# Side-chain replacements in a minibinder against a DUF4258 domain-containing protein

The target was a DUF4258 domain-containing protein from unclassified Euryarchaeota.

Target sequence: MIIYKDLKKLKEDVTKLIQDSQYIIQWHHIKPLHPEIEKIDVISTLLYGKYAVDKHVEWRYLSWSKLTLRKKLVRVVFEVRKNNGKKIIVVTAFEEE

Starting binder sequence: QNWTEKEKEKRVEKLFDELGKIFGKEAVKDSKKKVVEFTKMAAKNPILKRILQFYIKEMEKEVKANKSKHSLFFN

Predicted starting complex, target first:
Amino acid sequence: MIIYKDLKKLKEDVTKLIQDSQYIIQWHHIKPLHPEIEKIDVISTLLYGKYAVDKHVEWRYLSWSKLTLRKKLVRVVFEVRKNNGKKIIVVTAFEEE
Amino acid sequence: QNWTEKEKEKRVEKLFDELGKIFGKEAVKDSKKKVVEFTKMAAKNPILKRILQFYIKEMEKEVKANKSKHSLFFN
Repeated sequence: MIIYKDLKKLKEDVTKLIQDSQYIIQWHHIKPLHPEIEKIDVISTLLYGKYAVDKHVEWRYLSWSKLTLRKKLVRVVFEVRKNNGKKIIVVTAFEEE
Repeated sequence: QNWTEKEKEKRVEKLFDELGKIFGKEAVKDSKKKVVEFTKMAAKNPILKRILQFYIKEMEKEVKANKSKHSLFFN
């Protein structure tokens, strides 16, 4: 797990990793619970959303944006892992009311 | 590099036709509808245009890769 002290550097890394296709979306979790979420919603949010650190898990981050298919606020929960090269792991994503 | 809106729509339609051949037409129907609507929204928004073009490129790579492995797109 990579811990970021600076959300600006997190966003820079996320942008590079997305551009290099270094991400995994855990669809097995997302599709059953949040079938409205599409890959473009996740990518859009990570590239153009706002960022925060998770309240309870210091290696977990949140991003959110309305630049999404349904024009609804989507929240993306993700981590950056380094096990086999640096990759974004999208833990879950959902629409907020 | 810079596709016209008509080219983007054509690429989205072709993309989902190919995905339908791989996974079945019903399996991709809802996603196709959503992305086609997004394409129309992106016509006047430069940020959405860039997101859409990037999305199309990524999905074309997955279709190409998936022709030899069946589970990559839908897990």

All structures and effects on binding were computed rather than measured, and may be in error.

## Leu48→Ile/Arg50→Leu

The double replacement Leu48→Ile/Arg50→Leu, in binder helix 3, reduced predicted binding. Neither this variant nor the starting design could be placed reliably on the target, so contacts offered no explanation. The starting design remained the parent, the best design so far.

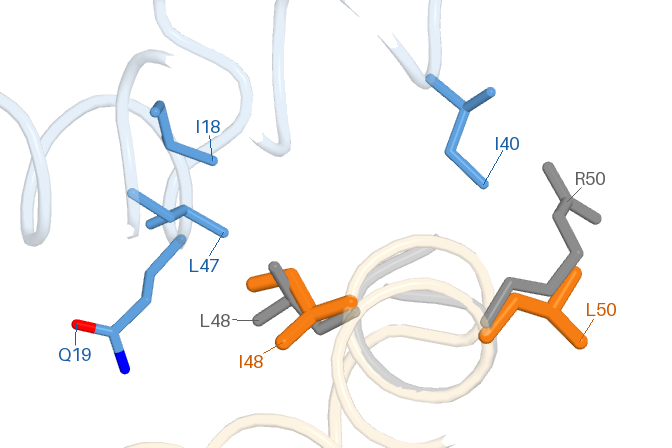
Leu48→Ile/Arg50→Leu, with the old binder superimposed on the new pose, showing old side chains in gray, new ones in orange and target Ile18, Gln19, Ile40 and Leu47 in blue. In every panel, a dashed line is a polar contact in that particular model; the description keeps to bonds found in a majority of the models.

## Glu58→Ser

Predicted affinity increased with Glu58→Ser in helix 3. The binder now adopted a defined binding mode, in which Ser58 lay against target Tyr23 and hydrogen-bonded to both it and target Lys39. A small hydroxyl side chain may have fitted here more easily than a long carboxylate. This variant became the parent.

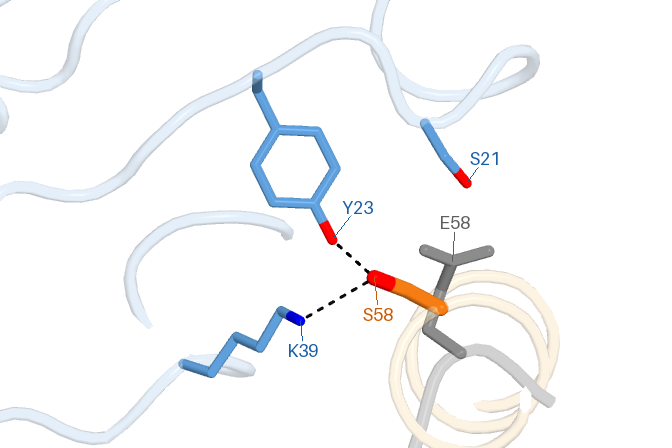
Glu58→Ser with target Ser21, Tyr23 and Lys39.

## Arg50→Asn/Glu62→Asn

Arg50→Asn/Glu62→Asn gave a predicted loss. In the parent's helix 3, Arg50 hydrogen-bonded to target Tyr48 and Glu62 formed a salt bridge with target Lys39, whereas the variant had no reliable placement. Short, neutral asparagine may have sustained neither interaction, although the two effects were not separated.

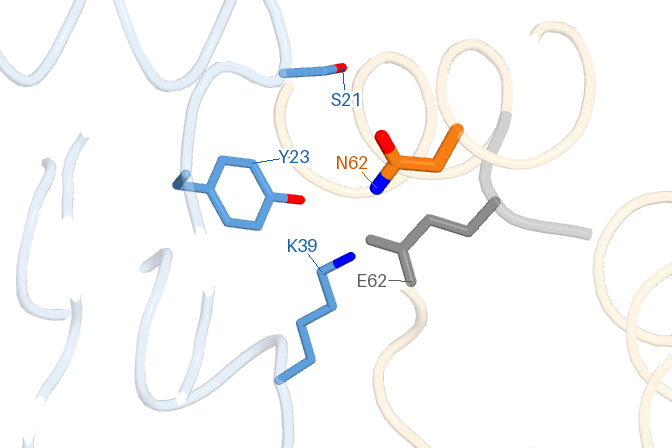
Glu62→Asn with target Ser21, Tyr23 and Lys39.

## Leu52→Met

Leu52→Met in helix 3 was predicted to destabilize the complex severely, and left the binding mode uncertain. Binder Leu52 had only grazed target Ile40, which did not explain so large an effect.

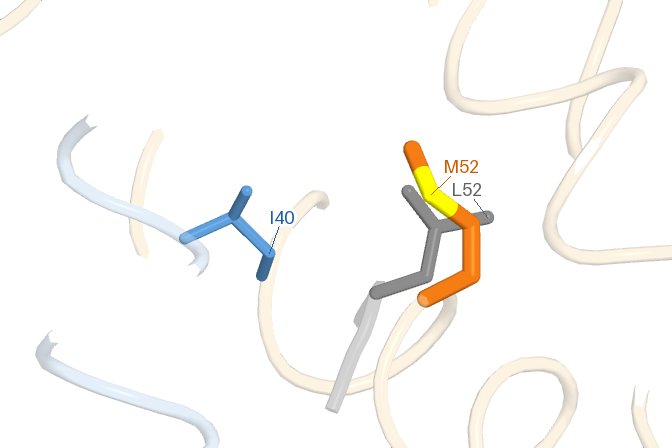
Leu52→Met beside target Ile40.

## Met41→Gln/Ile51→Ser

Predicted affinity decreased with Met41→Gln/Ile51→Ser. In the parent, Met41 of helix 2 rested against target Lys71, and Ile51 of helix 3 against target Ser44 and Tyr48. With both positions polar, no dependable complex emerged; lost nonpolar contact at either could have contributed.

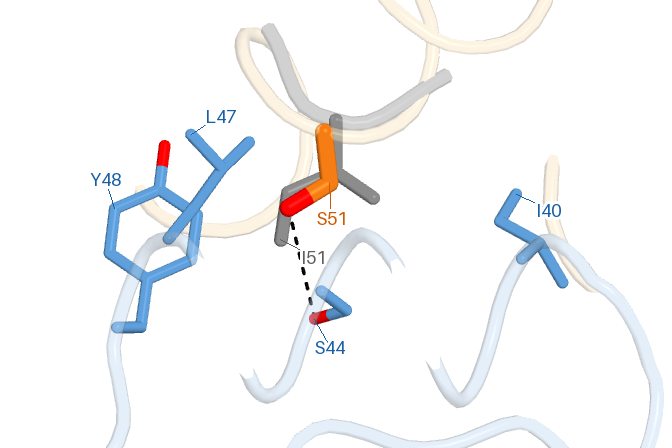
Ile51→Ser with target Ile40, Ser44, Leu47 and Tyr48.

## Ser31→Asn/Met41→Tyr

A large predicted loss followed Ser31→Asn/Met41→Tyr in helix 2. Binder Ser31 had hydrogen-bonded to target Glu38, while Met41 contacted target Lys71. Either larger side chain might have crowded the interface, but the variant's placement was too uncertain to tell.

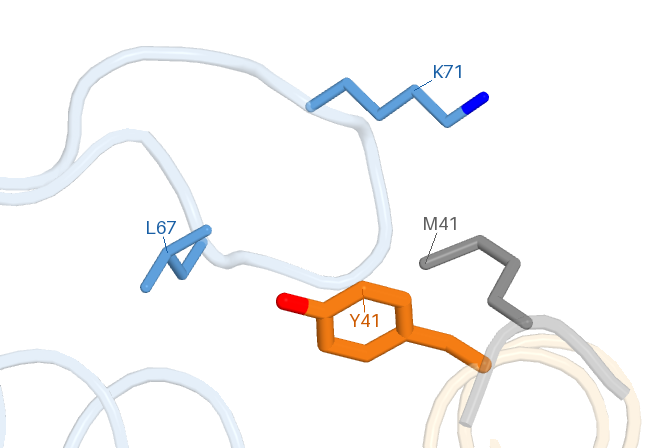
Met41→Tyr, with the variant superimposed on the earlier design's pose, near target Leu67 and Lys71.

## Lys34→His

Lys34→His in helix 2 was predicted to be highly damaging. The lysine had lain against target loop residues Glu38 and Leu69, and the variant lacked a well-defined binding mode. Histidine, shorter and mostly neutral, probably matched this mixed acidic and nonpolar surface less well.

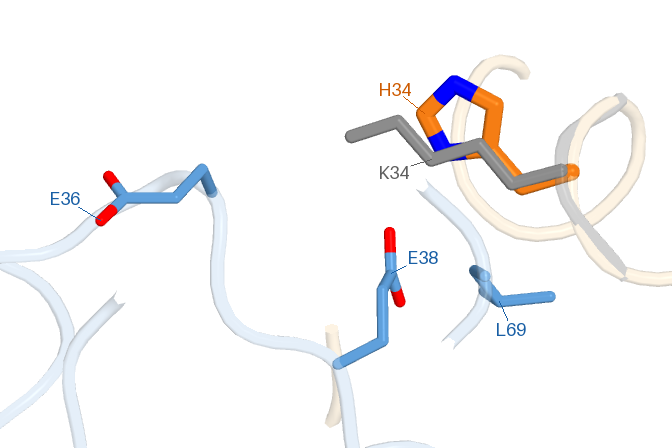
Lys34→His with target Glu36, Glu38 and Leu69.

## Ile51→Ser

On its own, Ile51→Ser greatly reduced predicted binding. The parent's contacts with Ser44 and Tyr48 on the target helix gave way to an unresolved interface. This isolated replacement suggested that binder position 51 needed nonpolar bulk that serine could not supply.

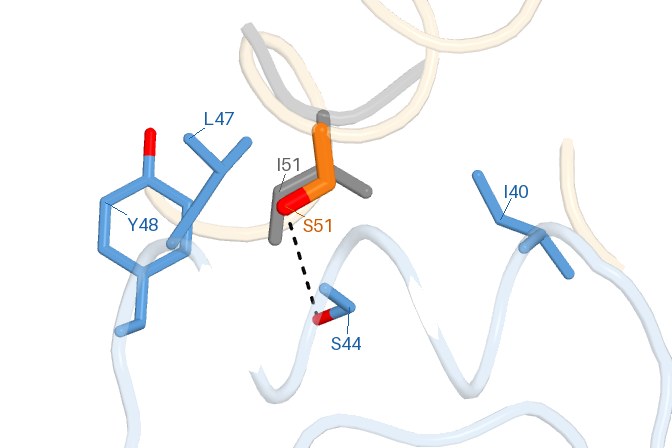
Ile51→Ser near target Ile40, Ser44, Leu47 and Tyr48.

## Phe54→Asn

With Phe54→Asn in helix 3, predicted affinity decreased sharply. The ring had contacted target Gln19 and Leu47, and the variant could not be positioned with confidence. A small polar amide was presumably a poor partner for the target leucine.

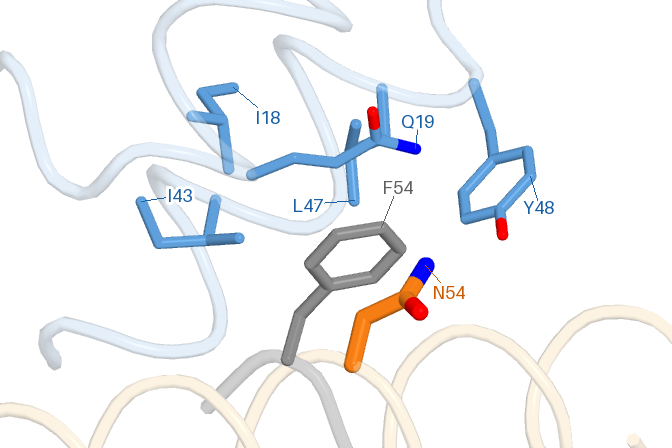
Phe54→Asn with target Ile18, Gln19, Ile43, Leu47 and Tyr48.

## Asn2→Glu/Tyr55→Phe

Asn2→Glu/Tyr55→Phe was predicted to destabilize the complex. Binder Asn2, in a loop, had made no persistent target contact, whereas Tyr55 in helix 3 lay against target Lys39, Ile40 and Ile43. The variant's interface was uncertain, and the loss could not be assigned to either the added charge or the missing hydroxyl.

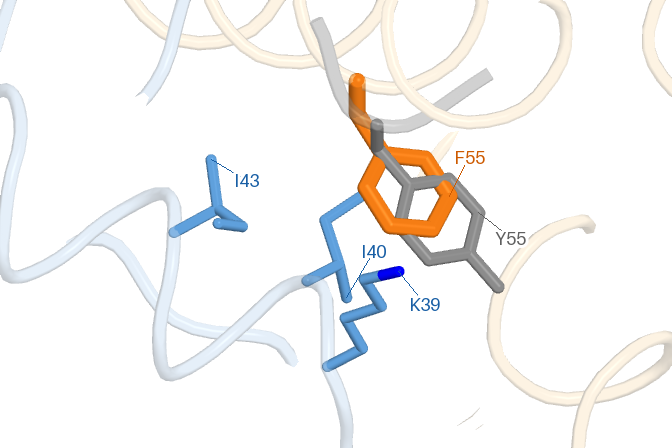
Tyr55→Phe with target Lys39, Ile40 and Ile43.

## Phe38→Tyr

Phe38→Tyr in helix 2 improved predicted binding and was carried forward. Phenylalanine had contacted target Ile40 and Leu69; tyrosine kept the Ile40 contact and hydrogen-bonded to target Asp41, suggesting that its hydroxyl suited the polar edge of this nonpolar patch.

The binder also shifted. Its Lys34 gained a salt bridge to target Asp41 and a hydrogen bond to the backbone of target Glu36, while its Ser31, Met41 and Arg50 lost their respective interactions with target Glu38, Lys71 and Tyr48.

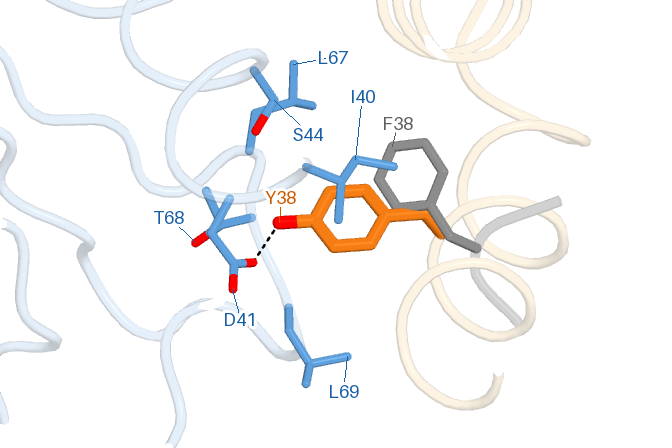
Phe38→Tyr with target Ile40, Asp41, Ser44 and Leu67 to Leu69.

## Met41→Gln/Tyr55→Phe

Relative to the new parent, Met41→Gln/Tyr55→Phe produced a large predicted loss. Binder Met41 had covered target Leu67, Thr68 and Leu69, and Tyr55 had adjoined target Lys39, Ile40 and Ile43. The variant yielded no trustworthy arrangement, and neither replacement could be singled out.

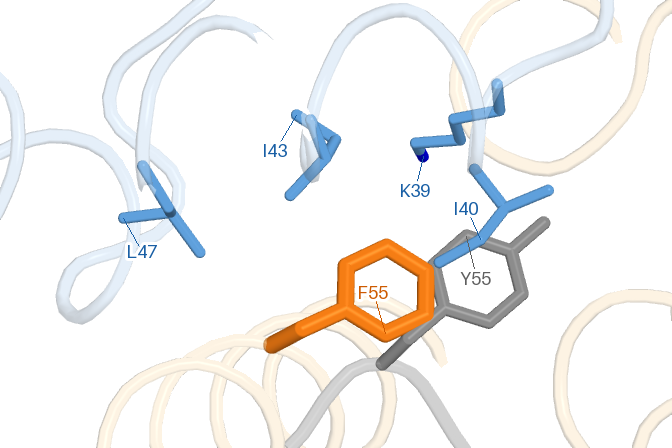
Tyr55→Phe near target Lys39, Ile40, Ile43 and Leu47.

## Phe54→Ile/Tyr55→Phe

Phe54→Ile/Tyr55→Phe was predicted to be advantageous, and this variant became the parent. Binder Ile54 retained contact with target Leu47 but not Ile18 or Gln19, while Phe55 kept the tyrosine's partners. Elsewhere, binder Ser58 gained hydrogen bonds to target Ser21, and Tyr38 exchanged packing against target Asp41 for Leu69.

A smaller, still nonpolar residue at position 54 may have let helix 3 settle differently. Tyr55→Phe had also appeared in losing variants, so its own contribution remained unclear.

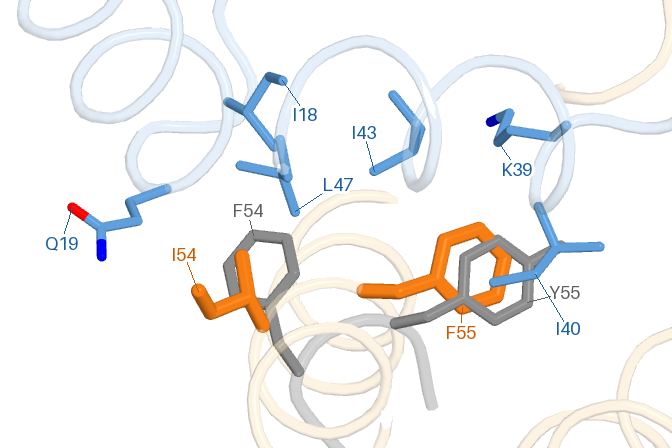
Phe54→Ile/Tyr55→Phe with target Ile18, Gln19, Lys39, Ile40, Ile43 and Leu47.

## Tyr38→Phe

The reversion Tyr38→Phe decreased predicted affinity. The ring still met target Ile40 and Leu69, but lost the Thr68 contact and the hydrogen bond to Asp41. Binder Lys34 moved its salt bridge from target Asp41 to Glu38 and released the Glu36 backbone. The result again pointed to a useful role for the hydroxyl.

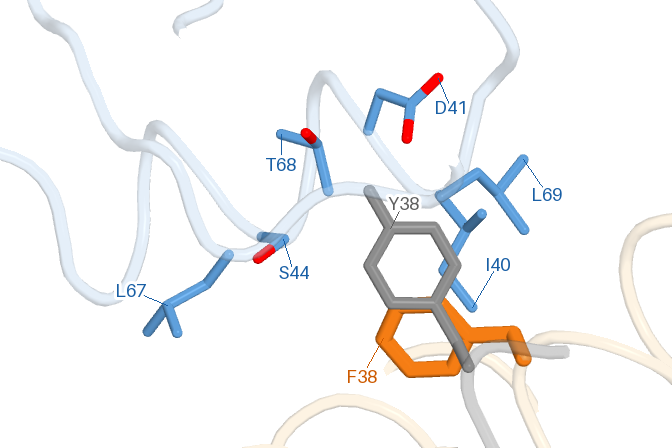
Tyr38→Phe with target Ile40, Asp41, Ser44 and Leu67 to Leu69.

## Tyr38→Asn

Predicted binding was greatly reduced by Tyr38→Asn, and no clear binding mode remained. Although asparagine can form hydrogen bonds, it probably lacked both the reach to target Asp41 and the surface to cover target Ile40, Thr68 and Leu69.

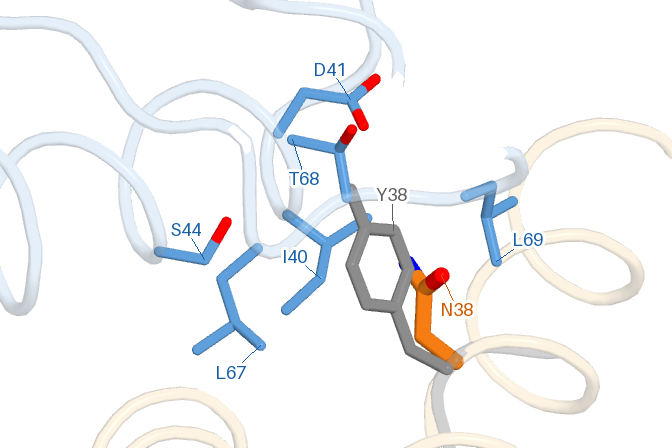
Tyr38→Asn, with the variant superimposed on the earlier design's pose, near target Ile40, Asp41, Ser44 and Leu67 to Leu69.

## Leu48→Lys/Ser58→Glu

Leu48→Lys/Ser58→Glu resulted in a predicted loss. Binder Lys48 preserved the leucine's contact with target Leu67. Glu58 still hydrogen-bonded to target Ser21 and Tyr23, but the bond from its own backbone to Ser21 was lost, perhaps because the longer side chain held the helix away. Binder Lys34 switched from target Asp41 to Glu38, and Tyr38 gained a hydrogen bond to the backbone of target Leu67. The earlier gain from Glu58→Ser made glutamate the likelier cause, without proving it.

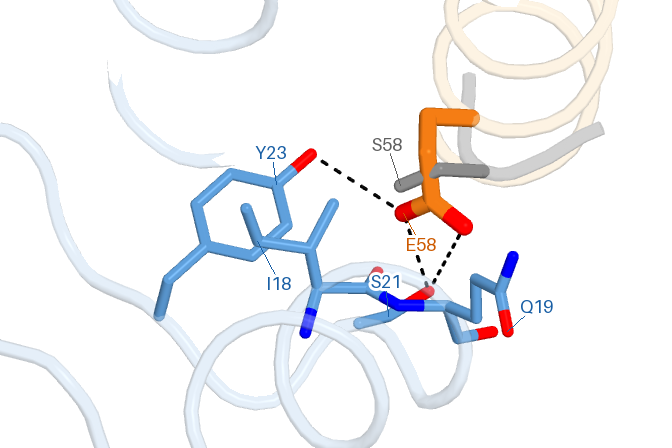
Ser58→Glu with target Ile18, Gln19, Ser21 and Tyr23.

## Met41→Gln/Leu48→Lys

Met41→Gln/Leu48→Lys was predicted to stabilize the complex and was retained. Where methionine had rested on the target's Leu67 to Leu69 loop, Gln41 hydrogen-bonded to the backbone of target Leu69 and contacted Lys71. Binder Lys48 stayed against target Leu67 and added a hydrogen bond to the Thr68 backbone.

Binder Tyr38 also bonded to the backbone of target Leu67, Arg50 met target Tyr48, and Lys34 left target Glu36 and Asp41 for a salt bridge with Glu38. Long hydrogen-bond donors appeared to suit the loop's accessible backbone, but each replacement had featured in earlier losses, so the gain could be credited only to the pair.

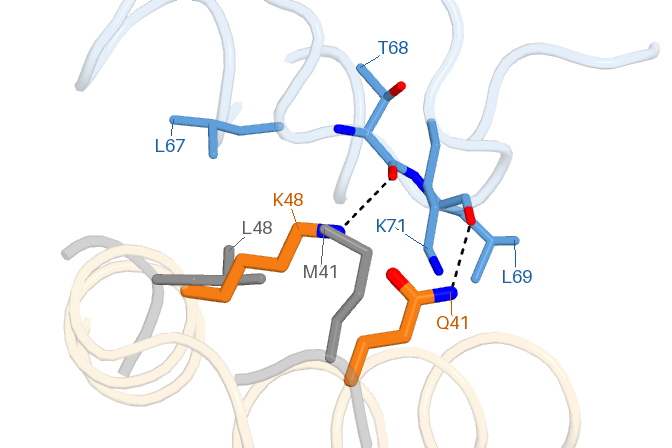
Met41→Gln/Leu48→Lys with target Leu67, Thr68, Leu69 and Lys71.

## Phe38→Tyr/Met41→Gln/Leu48→Lys/Phe54→Ile/Tyr55→Phe/Glu58→Ser

The best design overall combined these six replacements. Its predicted binding was greatly improved over the starting design, and its interface was modelled with confidence.

Final binder sequence: QNWTEKEKEKRVEKLFDELGKIFGKEAVKDSKKKVVEYTKQAAKNPIKKRILQIFIKSMEKEVKANKSKHSLFFN

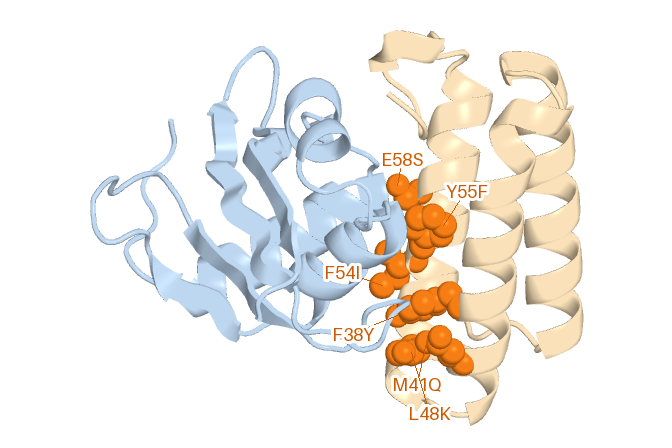
The final complex, with the target in pale blue, the binder in pale orange and side chains that differ from the start as orange spheres.

The predictions favored a nonpolar face on binder helix 3, with Ile51, Ile54 and Phe55 covering the target helix around Ile40, Ile43, Leu47 and Tyr48. Beside it, they favored a small hydroxyl residue at binder position 58 for target Ser21 and Tyr23. Binder Lys61 and Glu62 supplied complementary charges for target Asp20 and Lys39, although position 61 was never varied.

Toward the target's Leu67 to Lys71 loop, the preferred binder residues combined packing surface with a polar tip: lysine at 34, tyrosine at 38, and glutamine at 41 together with lysine at 48. The predictions argued against small polar residues at binder positions 38, 51 and 54, histidine at 34, methionine at 52, glutamate at 58, and asparagine at both 50 and 62 together.